A nanobody against a sigma-70 region 4 domain-containing protein

The starting design was a 125-residue nanobody that had no reliably modelled position on its target, an RNA polymerase sigma-70 region 4 domain-containing protein. All structures and binding effects described here were computed, and none was measured.

Target, possibly one domain of the protein: MTAKERLKELKPLFALMALFEEQRDKDIKLMNAFRNPKLLKGIEEGTAKQLLYLGEKRDKRLAMIATLQDDKQIAVIKARYVEGLSWDEIPDQFGYSRNTVFKLHREALKVLDEQEECHS

Starting nanobody: QVQLVESGGGSVQAGGSLRLSCAASGNISNILAMGWFRQGPGKEREGVASIDTGDGDAYYTDSVKGRFTISQDNAKNTIYLQMNSLKPEDTAMYFCAGFGRLLLSENLPLFRFYWGRGTQVTVSS

Numbering runs sequentially along each chain, without an antibody scheme. Residues belong to the nanobody unless assigned to the target.

The first design, I28T/G54S, changed Ile28 in CDR1 and Gly54 in CDR2, neither of which had defined contacts. It was predicted to stick about as well as the starting design, which was retained. The added hydroxyl groups left its placement uncertain.

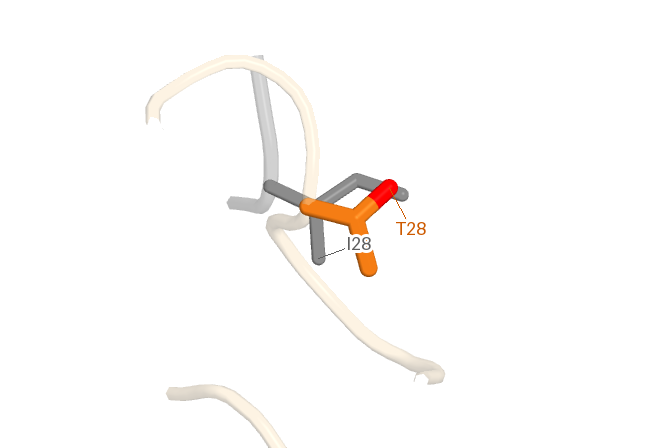
I28T, with no target residue near enough to draw; close-ups show old side chains in gray, new ones in orange and target residues in blue. Here and below, any dashes link polar atoms that lie close in one sampled model; the description keeps to bonds found in a majority of the models.

S50D/Y59D replaced Ser50 and Tyr59 in CDR2, also without known partners. Predicted interaction was disfavoured, and the pair was dropped. Burying carboxylates can be costly, but no dependable pose emerged to support that explanation.

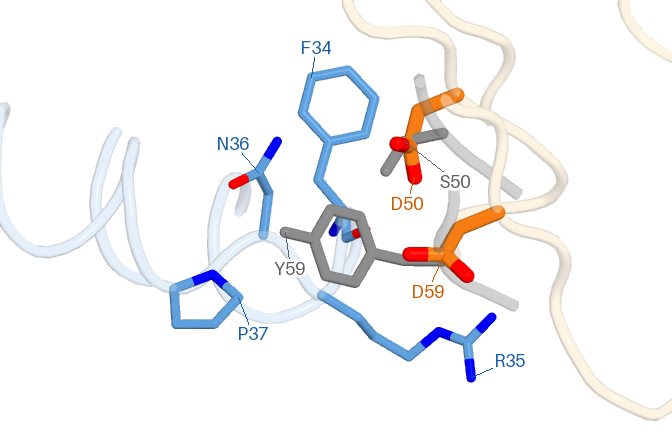
S50D/Y59D with target Phe34, Arg35, Asn36 and Pro37.

G54S/N107R changed Gly54 along with Asn107 in CDR3, again with no established contacts. It was classed as affinity-enhancing in the prediction and became the best design so far. A pose now emerged, with Arg107 against target Tyr53 and Ser54 making no steady contact. Arginine can lie favourably along an aromatic ring, making it the likelier contributor, although it was not tested alone.

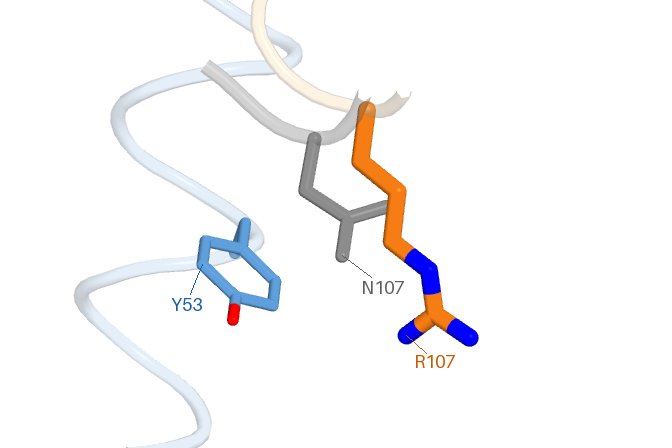
N107R with target Tyr53.

Y59L replaced Tyr59, which now rested on the target's Arg35, Asn36 and Pro37. The modelled interface bound worse than in the best design so far, and the pose became uncertain. Leucine probably could not match the broad ring against this loop region.

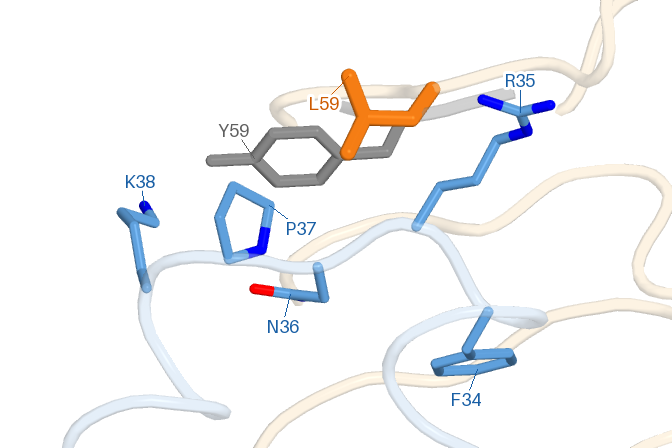
Y59L with target residues Phe34 through Lys38.

D52K/D55E altered two CDR2 aspartates, each salt-bridged to target Lys38. This binder was predicted to stick far worse and could not be placed reliably. Lys52 may have repelled the target lysine, while the longer Glu55 may have fitted it poorly.

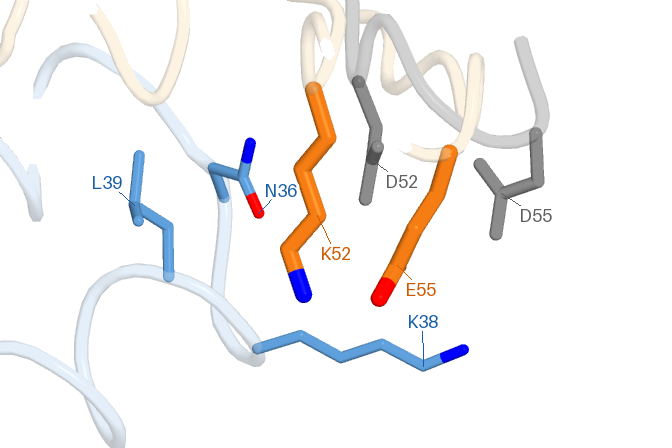
D52K/D55E with target Asn36, Lys38 and Leu39.

Y59F/F111Y removed the hydroxyl from Tyr59, beside the target's Arg35 to Pro37, and added one to Phe111 in CDR3, which touched target Gly42 and Ile43. Interaction was predicted to be disfavoured, with no settled pose. Both rings survived, suggesting that at least one site was sensitive to the hydroxyl.

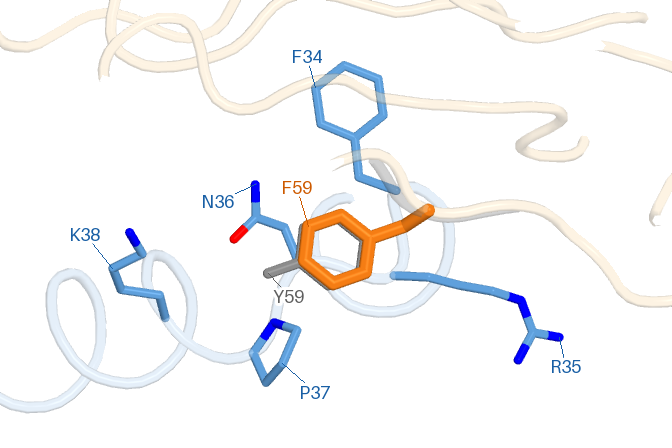
Y59F with target residues Phe34 through Lys38.

F99L/F113S replaced two CDR3 rings: Phe99 lay against target Met31, Leu39 and Ile43, and Phe113 against target Leu30, Met31 and Phe34. The pair was computed to be strongly affinity-reducing, and the pose was lost. Smaller side chains probably left this hydrophobic surface poorly covered.

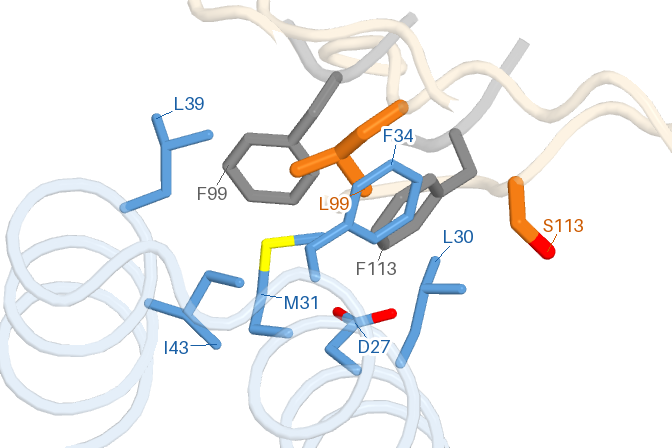
F99L/F113S with target Asp27, Leu30, Met31, Phe34, Leu39 and Ile43.

P109F changed Pro109 in CDR3, which made a backbone hydrogen bond with target Gln50. The interface was predicted to bind far better, and this became the best design so far. Phe109 kept the bond and added packing against the glutamine. Elsewhere, Leu104 reached target Phe20, Leu110 met target Gln23, and Asp62 formed a salt bridge with target Arg35. Removing proline's backbone constraint may have let the loop settle, while the ring supplied extra surface.

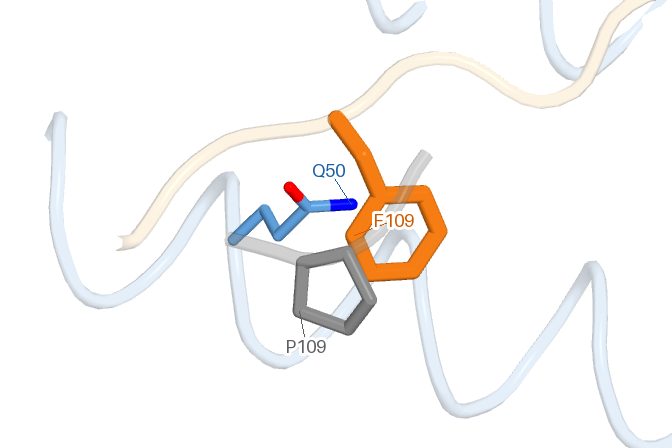
P109F with target Gln50.

L104V/F113S shortened Leu104, which touched target Phe20, and Phe113, which covered target Leu30, Met31 and Phe34. The binder was expected to stick worse than the best design so far. Val104 had no steady partner, Ser113 only grazed target Leu30, and the Asp62 salt bridge disappeared. New contacts from Gly47 and Phe99 apparently did not make up for the losses.

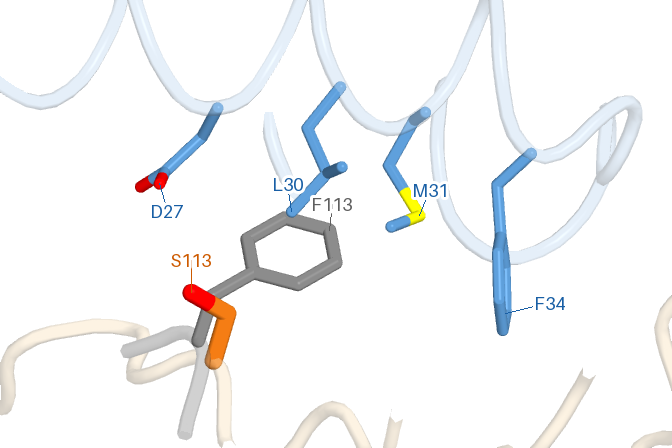
F113S with target Asp27, Leu30, Met31 and Phe34.

I28T was then tried alone, at a position with no lasting target contact. Predicted interaction was essentially unaffected, and the mutation was not kept. Thr28 also stayed clear of the target, which probably explained the indifference.

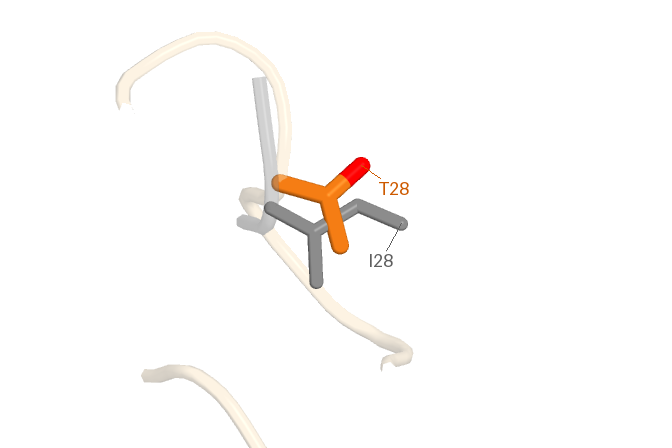
I28T, with no target residue close enough to show.

L104N/F111Y put polar groups at Leu104, next to target Phe20, and Phe111, next to target Gly42 and Ile43. The prediction classed it as affinity-reducing. Tyr111 still touched target Ile43 and hydrogen-bonded to the backbone of target Gly42, but Asn104 found no stable partner. Leu108 also left target Gln50, and the Asp62 salt bridge broke. The new hydrogen bond seemed insufficient compensation.

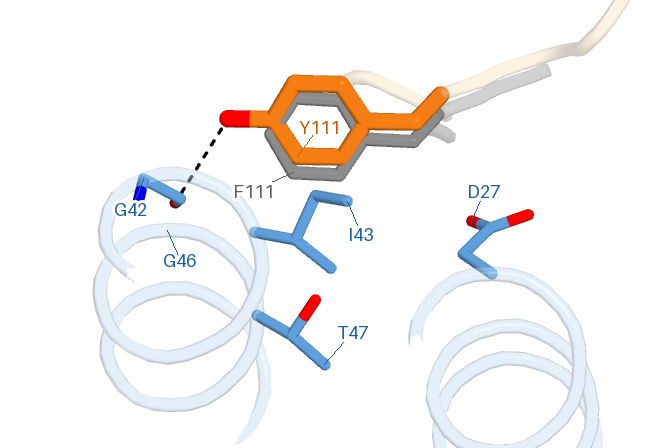
F111Y with target Asp27, Gly42, Ile43, Gly46 and Thr47.

S50I/D52M replaced Ser50, which touched target Phe34 and hydrogen-bonded to its backbone, and Asp52, which paired with target Lys38. The modelled interface bound better, making this the best design so far. Ile50 nestled against target Met31 and Phe34, Met52 reached target Leu39, and framework Thr61 met target Ala33 and Phe34. Both salt bridges to target Lys38 were gone, so hydrophobic coverage apparently outweighed them. The two mutations' contributions were not separated.

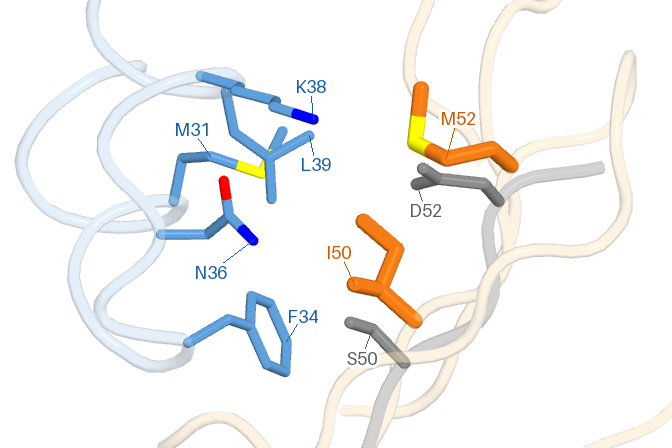
S50I/D52M with target Met31, Phe34, Asn36, Lys38 and Leu39.

F99M/F109T changed Phe99, now against target Asp27, Met31 and Ile43, and Phe109, against target Gln50. This binder was predicted to stick far worse and had no dependable pose. Flexible methionine and small threonine were plausibly poor substitutes for flat rings, though either could have been responsible.

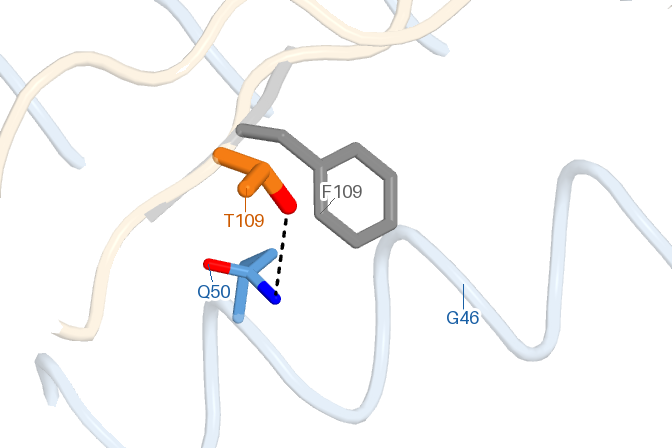
F109T with target Gly46 and Gln50.

R107Y/F113N replaced Arg107, which lay along target Tyr53, and Phe113, now over target Asp27, Leu30 and Met31. Predicted interaction was strongly disfavoured, and placement again became uncertain. A small polar residue at 113 echoed the serine designs, but Tyr107 could have contributed too.

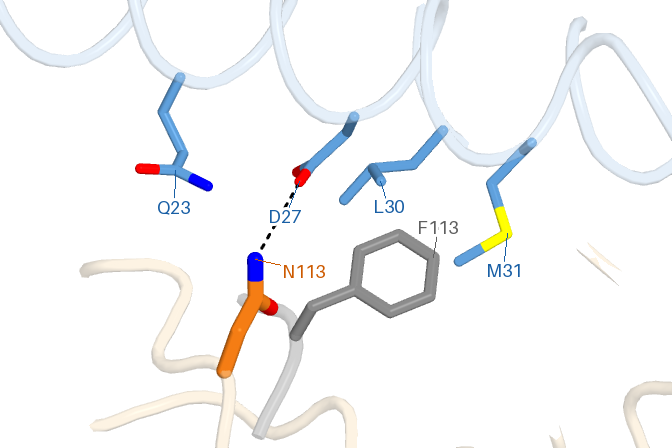
F113N with target Gln23, Asp27, Leu30 and Met31.

F109N/F113W altered the ring beside target Gln50 and the ring over target Asp27, Leu30 and Met31. It was computed to be strongly affinity-reducing. Asn109 kept the backbone hydrogen bond but lost the packing, while Trp113 stayed on target Leu30 and Met31 and hydrogen-bonded to target Asp27. Thr61 and Leu110 lost their contacts. The missing ring at 109 may have been the cause, or tryptophan's bulk may have shifted the fit.

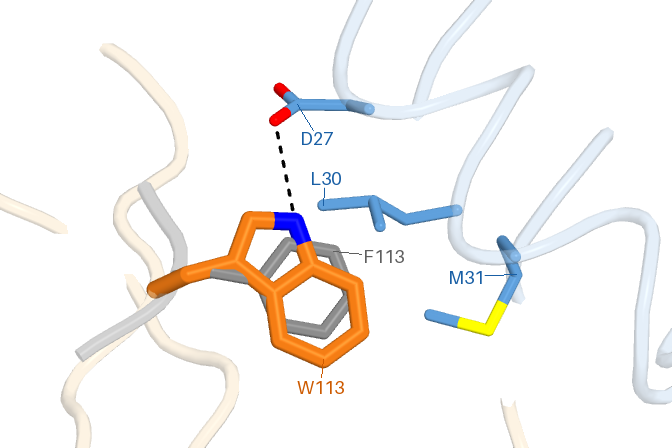
F113W with target Asp27, Leu30 and Met31.

L108G removed the CDR3 side chain that rested on target Tyr53 and Leu54. The interface was predicted to bind far worse. Gly108 merely brushed target Gln50, and Phe109 lost its backbone hydrogen bond as the pose shifted, while Glu44 gained a salt bridge to target Lys29. Leu108 therefore appeared to anchor the loop, and glycine's flexibility may have added to the cost.

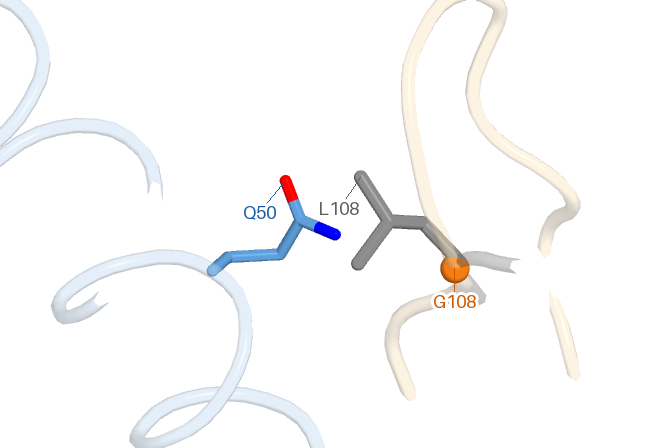
L108G with target Gln50, the old binder superimposed on the new pose.

L108I/F111W changed Leu108, on target Tyr53 and Leu54, and Phe111, now on target Ile43 and Gly46. The binder was expected to stick worse than the best design so far. Ile108 kept target Tyr53 but exchanged target Leu54 for Phe20. Trp111 touched target Ile43 and hydrogen-bonded to its backbone, but left target Gly46. Shape seemed to matter even among hydrophobic residues.

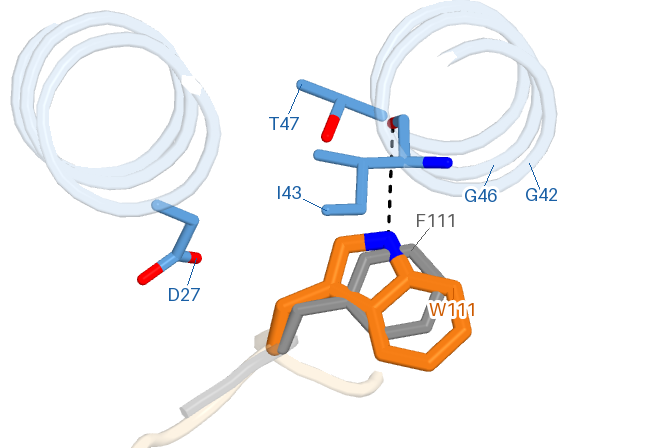
F111W with target Asp27, Gly42, Ile43, Gly46 and Thr47.

I50S/F109P restored the starting residues in place of Ile50, on target Met31 and Phe34, and Phe109, on target Gln50. Predicted interaction was strongly disfavoured, and no reliable pose remained. This was consistent with the earlier gains, although the cost could not be divided between the positions.

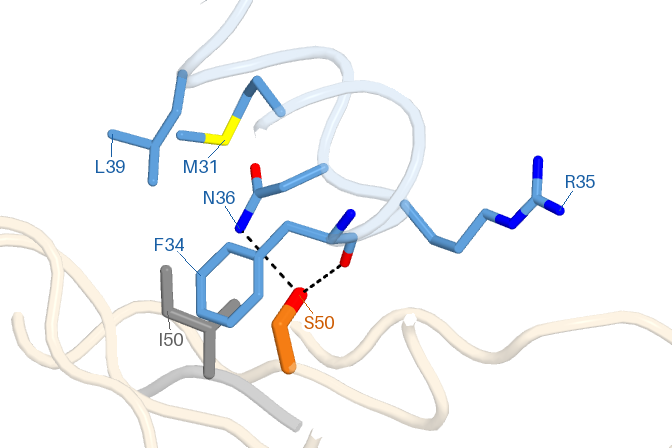
I50S with target Met31, Phe34, Arg35, Asn36 and Leu39.

The best design overall carried S50I/D52M/G54S/N107R/P109F. It was predicted to bind far better than the start, through an interface modelled with moderate confidence.

Final nanobody: QVQLVESGGGSVQAGGSLRLSCAASGNISNILAMGWFRQGPGKEREGVAIIMTSDGDAYYTDSVKGRFTISQDNAKNTIYLQMNSLKPEDTAMYFCAGFGRLLLSERLFLFRFYWGRGTQVTVSS

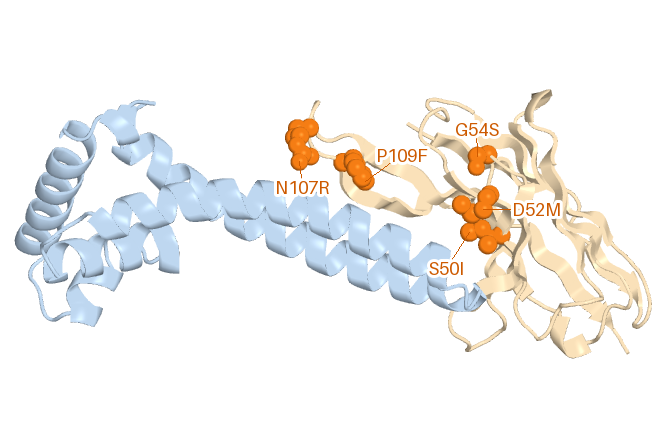
The final complex, with the target pale blue, the binder pale orange and side chains that differ from the start as orange spheres.

The predictions favoured broad hydrophobic coverage of the target's helices. Around target Leu30, Met31, Phe34, Leu39 and Ile43, that meant phenylalanines at 99, 111 and 113, Ile50 and Met52, and the framework's Phe37 and Trp115, with Tyr59 reaching the loop at target Asn36. Further along, they favoured Phe109 against target Gln50, Arg107 and Leu108 on target Tyr53, and Leu104 and Leu110 on target Phe20. Single mutations supported Phe109, Leu108 and Tyr59 most directly; the other preferences rested on paired mutations or contacts alone.

The predictions argued against shrinking the CDR3 anchors or making them polar, and against enlarging the rings at 111 and 113, where new hydrogen bonds came with no net gain. Salt bridges to target Lys38 appeared dispensable once hydrophobic contacts replaced them, though a design placing lysine nearby fared poorly.